A glutamate on a helix of bacterial steroid delta-isomerase stood out at this binding site: it lay beside a cluster of aromatic and methionine side chains and hydrogen-bonded to the backbone of a nanobody's CDR3 loop. Nothing was tested at the bench; all structures and effects on binding were computed.

The target sequence: MTPKQVVETWVTRFNAGDAEGLAALYAENAVNHQVTQDPVESREAIRAMFTRELAEADMTCIPEAIHEAGEVAALEWRDPNGLRGCGFFTVREGQIVFQRGYWDKLSFLKLHGLPLESLE

The starting nanobody: QVQLQESGGGLVQAGGSLRLSCAASGSISNIIEMGWYRQAPGKEREFVAGIRSSGGTDYADSVKGRFTISRDNDTVYLQMNSLKPEDTAVYYCAAKKVLFVGLGRLVDYWGQGTQVTVSS

The two are predicted to dock like this:
Amino acid sequence: MTPKQVVETWVTRFNAGDAEGLAALYAENAVNHQVTQDPVESREAIRAMFTRELAEADMTCIPEAIHEAGEVAALEWRDPNGLRGCGFFTVREGQIVFQRGYWDKLSFLKLHGLPLESLE
Amino acid sequence: QVQLQESGGGLVQAGGSLRLSCAASGSISNIIEMGWYRQAPGKEREFVAGIRSSGGTDYADSVKGRFTISRDNDTVYLQMNSLKPEDTAVYYCAAKKVLFVGLGRLVDYWGQGTQVTVSS
Repeated sequence: MTPKQVVETWVTRFNAGDAEGLAALYAENAVNHQVTQDPVESREAIRAMFTRELAEADMTCIPEAIHEAGEVAALEWRDPNGLRGCGFFTVREGQIVFQRGYWDKLSFLKLHGLPLESLE
Repeated sequence: QVQLQESGGGLVQAGGSLRLSCAASGSISNIIEMGWYRQAPGKEREFVAGIRSSGGTDYADSVKGRFTISRDNDTVYLQMNSLKPEDTAVYYCAAKKVLFVGLGRLVDYWGQGTQVTVSS
């Protein structure tokens, strides 16, 4: 699978709440770094994170664009509430070896009507 | 999942005091606010008091000066003084949690409720 095809599969499995299928896309020593959190290192830690958090809420990732350059695919996304962000996936041999995701804390606070200090 | 356990409700005469407690357990990382809501028979659930993880507090106008919210670790307290018959309601503990798995998501958790009855 190309980096773009891997990301397309990632979005499908994320929207299905498929924690096992998501974890299977990652290399054994992969890193998933959502910039608002510490990096999650290893397939097994990533599996545990998806299992826990996808069980707590139905989550929807709406892909706006997927850009591909070499080993990297960049996903522009939004959610049903209007939050926007992006994720960068480095893919080698059909597996995600590194992922970094961005979404803005200030936009999140504004969308939910939360005080500035809520995420500090 | 977050579990919230309330205690401290009961029957009290007008002018009296009660202290409610709410202990949070389970996956309690990233709870950004805990607080209290109440619902009297035939009425909508209304906000009473909240405390953010930063320590900031908010109160409904109807309870300002009489109720005090505080936190000790994962337990939140509501000190209710100068109680009035109008304060009679089921009091619910609530927590707001943020999920960070790939998109920000705000999730609300609720306790089972504890009855407060203020007799004249």

Numbering runs sequentially along each chain, without an antibody scheme. The glutamate was target Glu53, and its partners were binder Phe100 and Val101. Binder Val101 and Leu103 lay against the hydrophobic cluster, which included target Phe14, Met49, Phe50 and Trp77. Binder Lys97 and Tyr109 engaged target Glu56, while Ile32 in CDR1 and Arg52 and Ser54 in CDR2 met the target's C-terminal stretch. This design was the first running best.

Round 1 made the CDR3 swap Phe100Val, and predicted binding stayed about the same. The phenyl ring had rested against target Thr36, Gln37 and Trp103. Valine reached only Gln37, and binder Val101 lost touch with target Met59. The backbone hydrogen bond to target Glu53 survived, as a bond that uses no binder side-chain atoms can. The running best kept its phenylalanine.

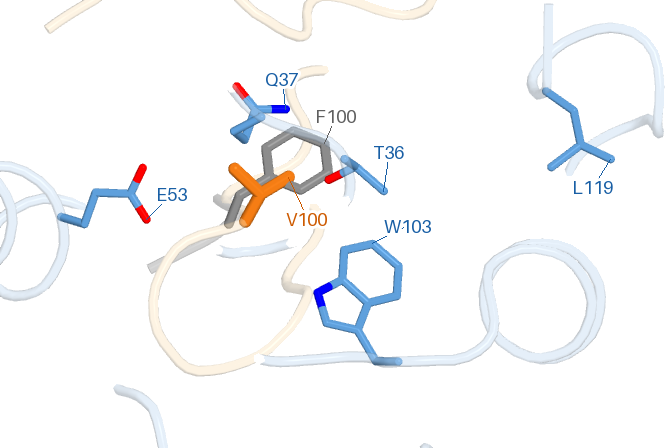
Phe100Val, with the old side chain in gray, the new one in orange, and target Thr36, Gln37, Glu53 and Trp103 in blue. Here and below, any dashes link polar atoms that lie close in one sampled model; some don't hold up in repeat predictions, and the text doesn't count them.

Once Ile32Phe and Gly102Asn were made in round 2, the modelled interaction was undermined. Binder Ile32 had leaned on target Leu114 and Ser118, and Gly102 had grazed target Gln34, Trp77 and Trp103. The variant could not be placed reliably. Both swaps added bulk, so crowding was plausible, but neither could be singled out.

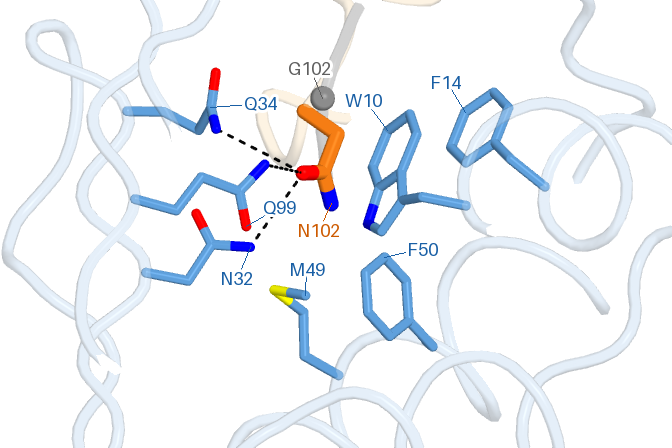
Gly102Asn among target Trp10, Phe14, Gln34, Met49 and Phe50.

In round 3, computed binding by the Arg52Gln and Tyr109Gln variant trailed that of the running best. The arginine had formed a salt bridge with target Glu117 and lain against Pro115, while the tyrosine had hydrogen-bonded to target Glu56. With no trustworthy structure for the variant, what either glutamine did remained unknown.

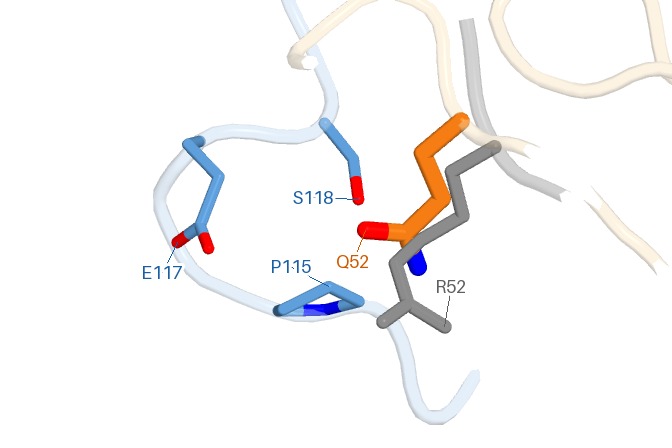
Arg52Gln beside target Pro115, Glu117 and Ser118.

Lys97Ile with Phe100Tyr, in round 4, was predicted to be a setback. Isoleucine could not replace the lysine's salt bridge to target Glu56, and tyrosine added a hydroxyl to the ring that had met target Thr36, Gln37 and Trp103. Either might have mattered, but the variant's position was too uncertain to tell.

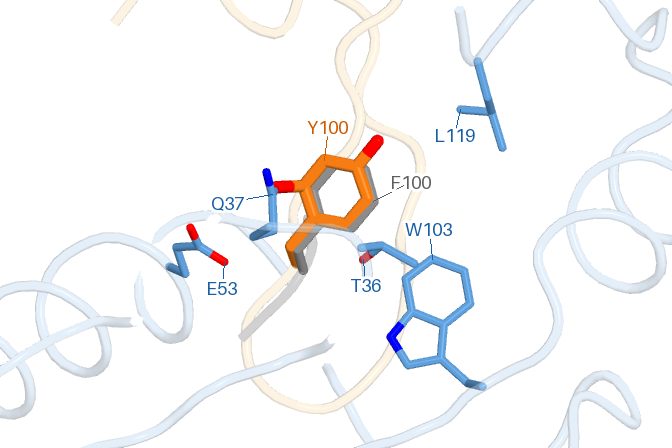
Phe100Tyr with target Thr36, Gln37, Glu53 and Trp103.

Round 5 tried Arg52Lys alone, and predicted binding deteriorated. No dependable arrangement emerged to show what became of the contacts with target Pro115 and Glu117. Lysine keeps arginine's charge but lacks its flat guanidinium group, so positive charge alone appeared insufficient here.

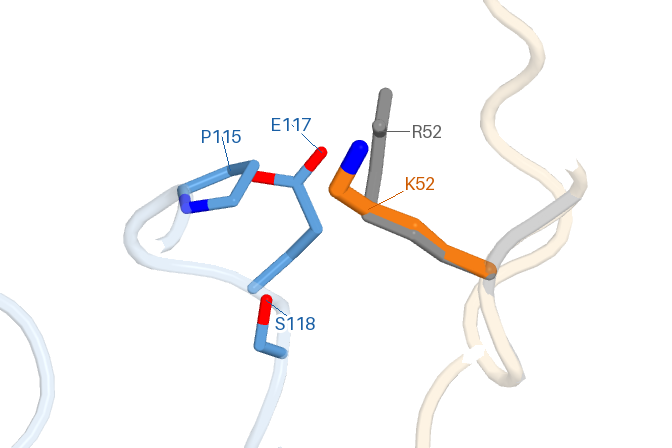
Arg52Lys, laid onto the earlier design's pose, near target Pro115, Glu117 and Ser118.

With Ser54Asn in round 6, the computed interaction was roughly preserved. Serine and asparagine both sat against target Glu117, one small polar residue apparently standing in for another. The starting design remained the running best.

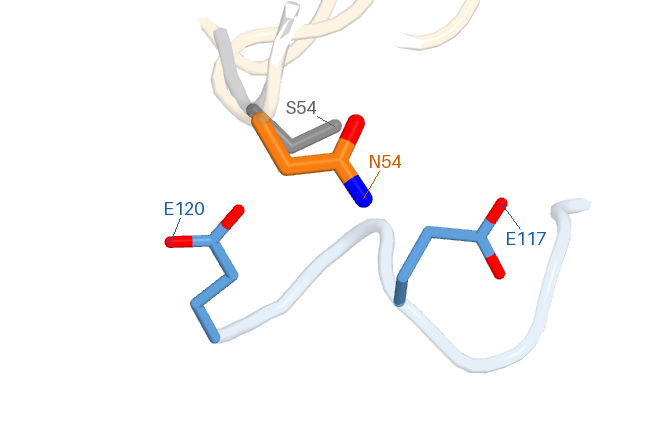
Ser54Asn next to target Glu117 and Glu120.

In round 7, predicted binding by the Val101Ala and Arg105Lys variant surpassed that of the running best. Alanine gave up valine's contacts with target Phe14 and Met59 but kept Met49, Phe50 and Glu53, including the backbone hydrogen bond. Further along CDR3, lysine lost arginine's hydrogen bond to the backbone of target Asp58, stayed on Met59 and added Ala57. Binder Asn30 also gained a hydrogen bond to target Gln37. Smaller side chains may have let the loop settle more comfortably, though their contributions could not be separated. Both swaps were carried forward.

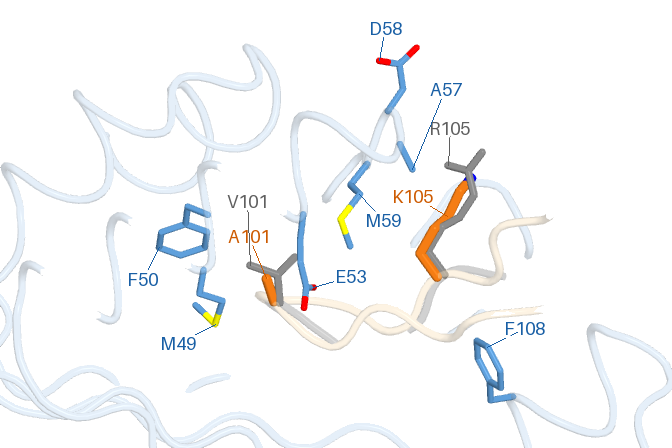
Val101Ala and Arg105Lys with target Met49, Phe50, Glu53, Ala57, Asp58 and Met59.

Arg52Tyr, in round 8, was a wash in the prediction. Tyrosine stayed against target Pro115 but lost Glu117 and the salt bridge, while binder Gln1 and Ser27 gained hydrogen bonds to target Glu56. Set beside the lysine result, this suggested that a broad, flat group against the proline mattered more than charge. The running best was unchanged.

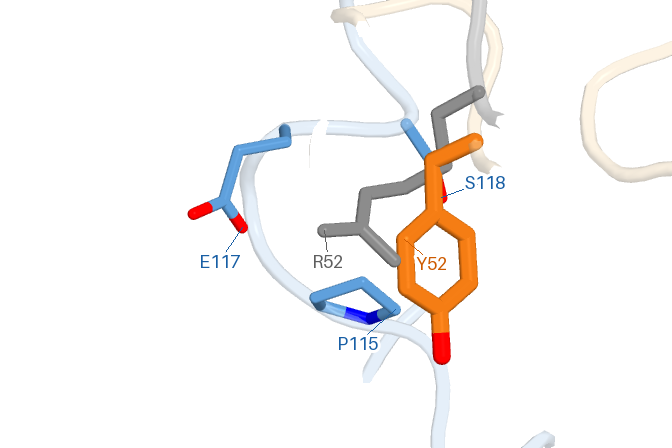
Arg52Tyr beside target Pro115, Glu117 and Ser118.

Round 9 introduced Ile32Thr, and modelled binding declined. In the running best, this CDR1 isoleucine rested on target Ser118, which the shorter, more polar threonine hardly reached. Looser packing was the likely cost, and a new hydrogen bond from the backbone of binder Gln1 to target Glu56 did not make up for it.

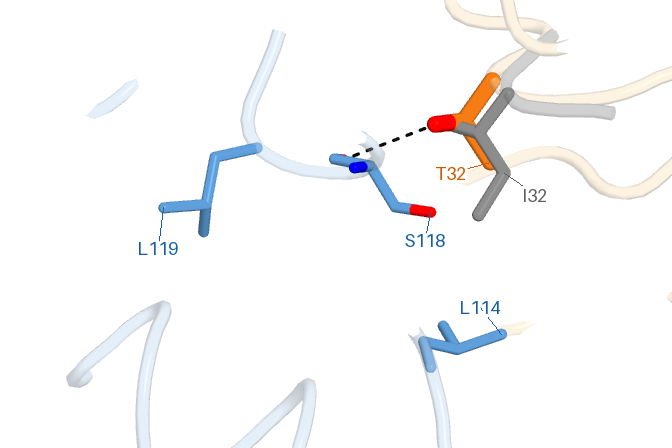
Ile32Thr near target Leu114, Ser118 and Leu119.

Once Gly104Glu was made in round 10, the predicted interaction remained much as before. This CDR3 glycine had only brushed target Asp79, Leu83, Trp103 and Phe108. Glutamate lay against both aromatic rings and hydrogen-bonded to the tryptophan, while binder Phe100 lost target Thr36. There was evidently room for a side chain, but the cost of putting a charge in greasy surroundings may have cancelled the gain. The swap was not kept.

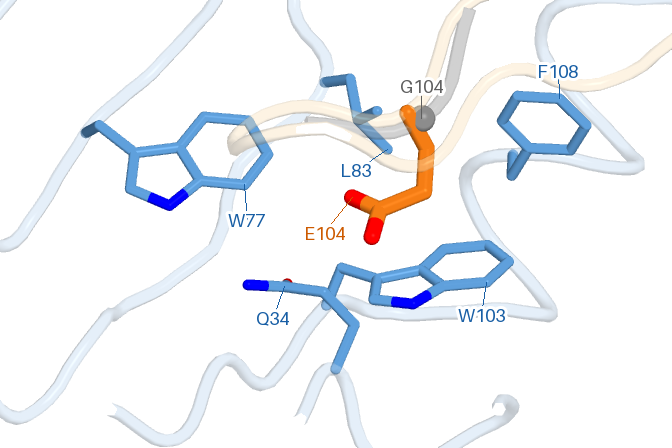
Gly104Glu among target Gln34, Trp77, Leu83, Trp103 and Phe108.

In round 11, computed binding by the Ser54Phe variant fell behind that of the running best. The ring met target Glu120 in place of serine's partner Glu117, and binder Asn30 lost its hydrogen bond to target Gln37. A large hydrophobic group probably suited this acidic stretch less well than serine or asparagine had.

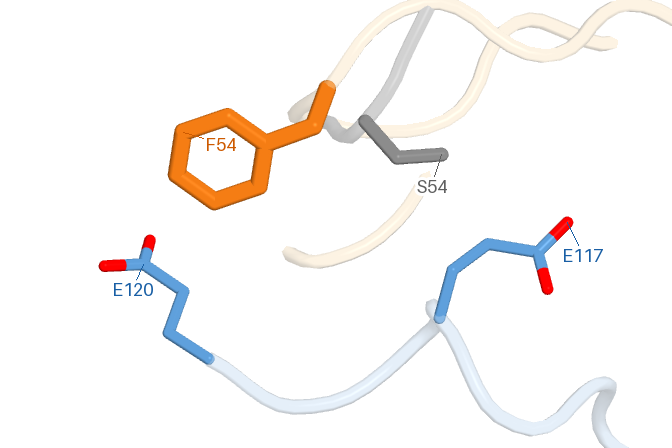
Ser54Phe next to target Glu117 and Glu120.

Phe100Leu, in round 12, was a predicted step backward. Leucine kept target Gln37, Trp103 and the backbone bond to Glu53 but lost Thr36, and binder Gln1 gained a backbone bond to target Glu56. The contacts did not explain this result, since valine had given up more without penalty, albeit in the starting design.

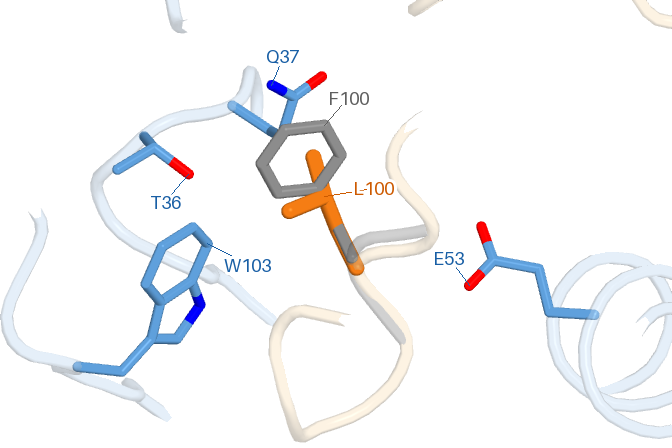
Phe100Leu with target Thr36, Gln37, Glu53 and Trp103.

Round 13 brought Gly104Pro, and predicted binding improved. Where glycine had made only glancing contact, proline nestled against target Trp77, Leu83, Trp103 and Phe108, although binder Phe100 let go of target Thr36. Its compact, nonpolar ring seemed to fit this hollow better than glutamate had. Proline also restricts the backbone, which may have reduced the cost of ordering the loop on binding. The swap joined the running best.

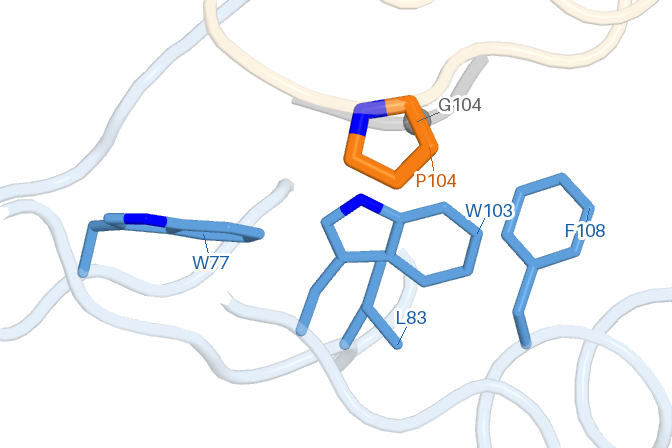
Gly104Pro among target Trp77, Leu83, Trp103 and Phe108.

Once Asn30Gln and Pro104Phe were made in round 14, the modelled interaction was severely undermined. Glutamine lost asparagine's hydrogen bond to target Gln37 and merely skimmed Glu53. Phenylalanine retained target Trp103 and Phe108 but lost Trp77 and Leu83, perhaps being too large to sit where proline had. New contacts from binder Gln1, Ile32 and Leu99 did not compensate, and the damage could not be divided between the swaps.

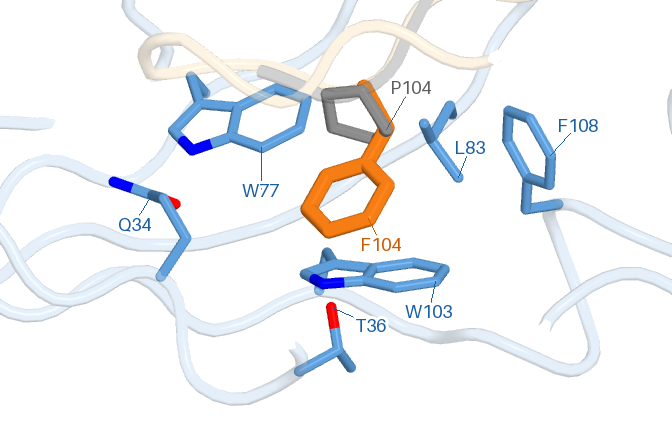
Pro104Phe with target Trp77, Leu83, Trp103 and Phe108.

In round 15, predicted binding by the Arg52Asn and Phe100Gly variant trailed that of the running best. Asparagine lost target Pro115 and the salt bridge, scarcely reaching Glu117. Glycine kept the backbone bond to target Glu53 but had no side chain to lay against Gln37 or Trp103. Binder Asn30 also lost its hydrogen bond, while binder Gln1 and Ala101 gained backbone bonds to target Glu56 and Asn32, respectively. Thinner side-chain contact at either swapped position could have been responsible.

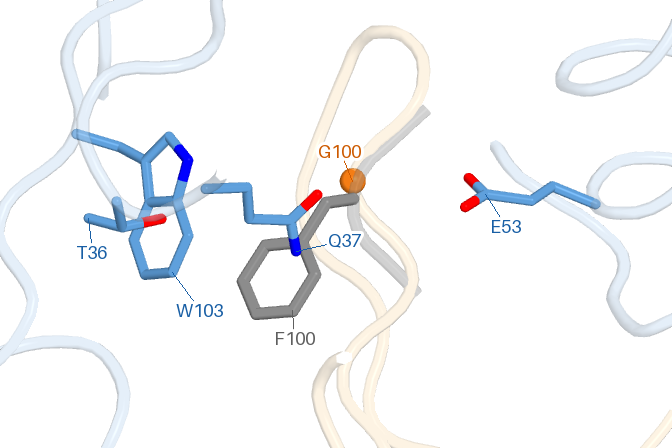
Phe100Gly near target Thr36, Gln37, Glu53 and Trp103.

Arg52Tyr with Leu103Pro, in round 16, was computed to be an improvement. Tyrosine gave up the salt bridge but lay against both target Pro115 and Glu117. Proline kept leucine's partners, target Phe14, Cys61 and Trp77, and binder Leu99 and Ala101 picked up target Met59. Adjacent prolines may have held CDR3 in a favorable shape. The neutral result for Arg52Tyr in round 8 pointed toward the proline, but came from a different running best and so did not settle the credit. Both swaps were carried forward.

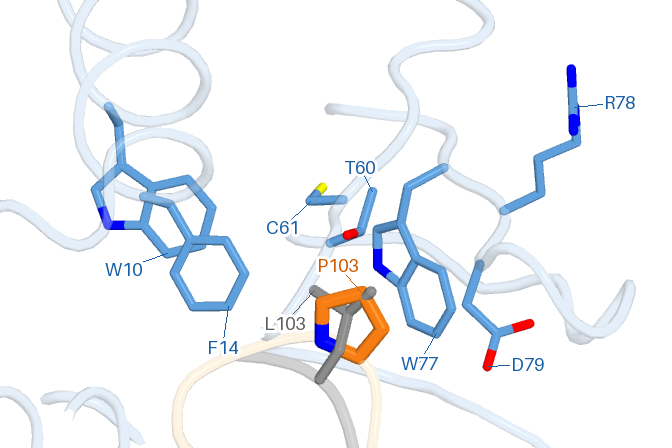
Leu103Pro among target Trp10, Phe14, Cys61 and Trp77.

Round 17 combined Ser54Gly and Leu106Trp, and expected binding deteriorated. The serine, by then resting on target Glu120, gave way to a glycine that made only faint contact with Glu117 and Glu120. In CDR3, tryptophan met the same target residues as leucine, His112 and Leu114, so its bulk brought no new partner. Binder Gln1 gained a backbone bond to target Glu56. A looser CDR2 or an awkward fit for the indole could each have explained the decline.

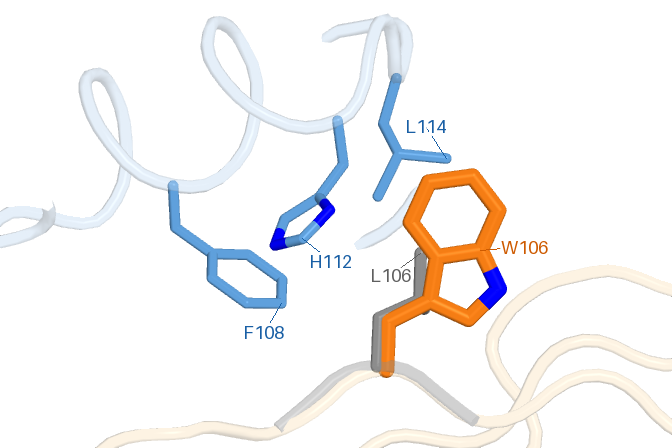
Leu106Trp beside target Phe108, His112 and Leu114.

With Ile32Asp and Leu99Pro in round 18, the predicted interaction was greatly weakened. Aspartate left target Ser118 and only grazed the target's Lys105. Proline kept target Glu53 and Met59 but lost Glu56. The rest of CDR3 shifted too: binder Phe100 traded target Trp103 for Gln34, Met49 and Glu53, binder Ala101 lost target Met59, and binder Pro104 lost target Trp77. Proline may have distorted the loop here, although the earlier threonine result made a polar residue at binder position 32 suspect as well.

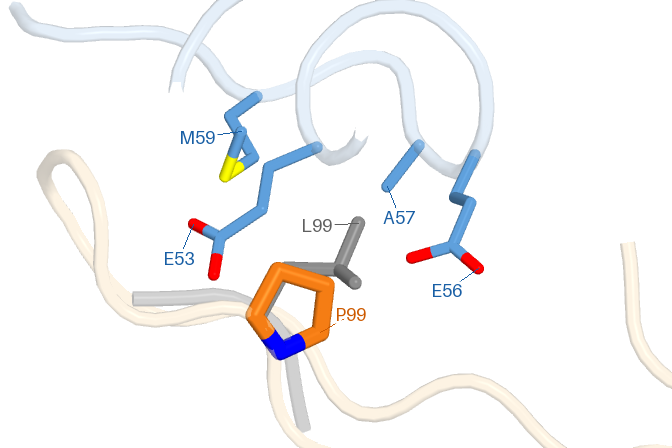
Leu99Pro with target Glu53, Glu56, Ala57 and Met59.

In round 19, modelled binding by the Phe100Tyr and Pro104Ala variant fell short of the running best. Tyrosine reproduced phenylalanine's contacts with target Gln37, Trp103 and Glu53. Alanine kept target Trp103 and Phe108 but missed Trp77 and Leu83, and binder Ala101 lost target Met59. The contacts pointed to the missing proline ring, though a cost from the tyrosine's hydroxyl could not be excluded.

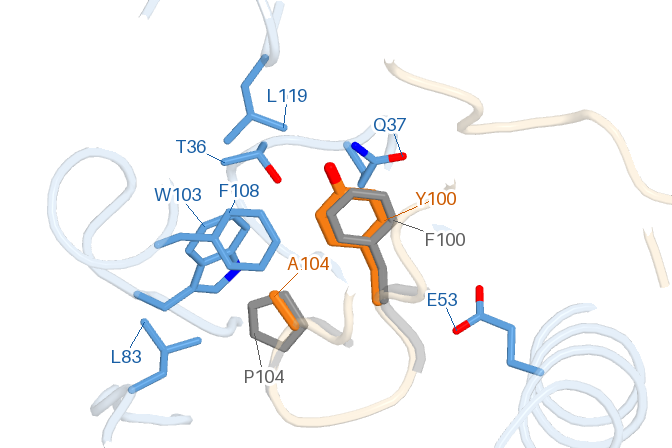
Phe100Tyr and Pro104Ala with target Gln37, Glu53, Leu83, Trp103 and Phe108.

The best design overall came from round 16 and carried Arg52Tyr, Val101Ala, Leu103Pro, Gly104Pro and Arg105Lys. Its predicted binding was far better than that of the starting nanobody, and its interface was modelled with moderate confidence.

The final sequence: QVQLQESGGGLVQAGGSLRLSCAASGSISNIIEMGWYRQAPGKEREFVAGIYSSGGTDYADSVKGRFTISRDNDTVYLQMNSLKPEDTAVYYCAAKKVLFAGPPKLVDYWGQGTQVTVSS

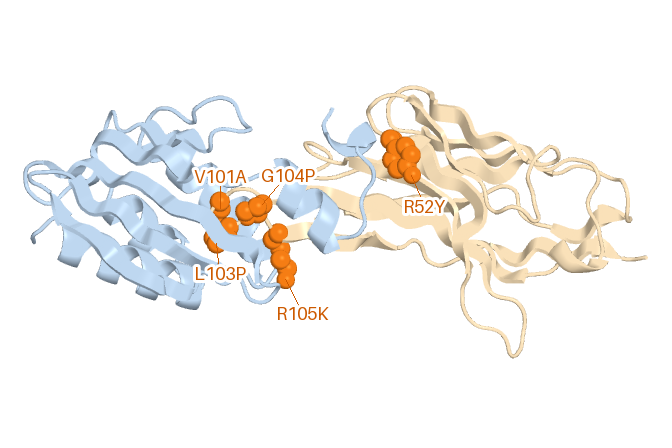
The final complex, with the target in pale blue, the binder in pale orange, and side chains that differ from the start as orange spheres.

The predictions favored a compact, largely nonpolar CDR3 against this target's aromatic cluster. The clearest case was binder Pro104, which helped as a single swap and reached target Trp77, Leu83, Trp103 and Phe108. Binder Pro103 against target Phe14, Cys61 and Trp77, Ala101 against target Met49 and Phe50, and Lys105 along target Ala57 and Met59 were also favored, though each arrived in a paired swap. The backbone of binder positions 100 and 101 held target Glu53, with phenylalanine retained at 100 and valine tolerated there in the starting design.

Around that core, the predictions favored hydrophobic isoleucine at binder position 32, flat tyrosine or arginine at 52, and a small polar residue at 54. The best design also kept Asn30 bonded to target Gln37, Lys97 and Tyr109 on target Glu56, and leucines at 99 and 106, though none of these was changed alone. The single swaps to avoid, by prediction, were threonine at 32, lysine at 52, phenylalanine at 54 and leucine at 100. The largest predicted losses came from pairing Asn30Gln with Pro104Phe and Ile32Asp with Leu99Pro, both of which separated binder position 104 from target Trp77.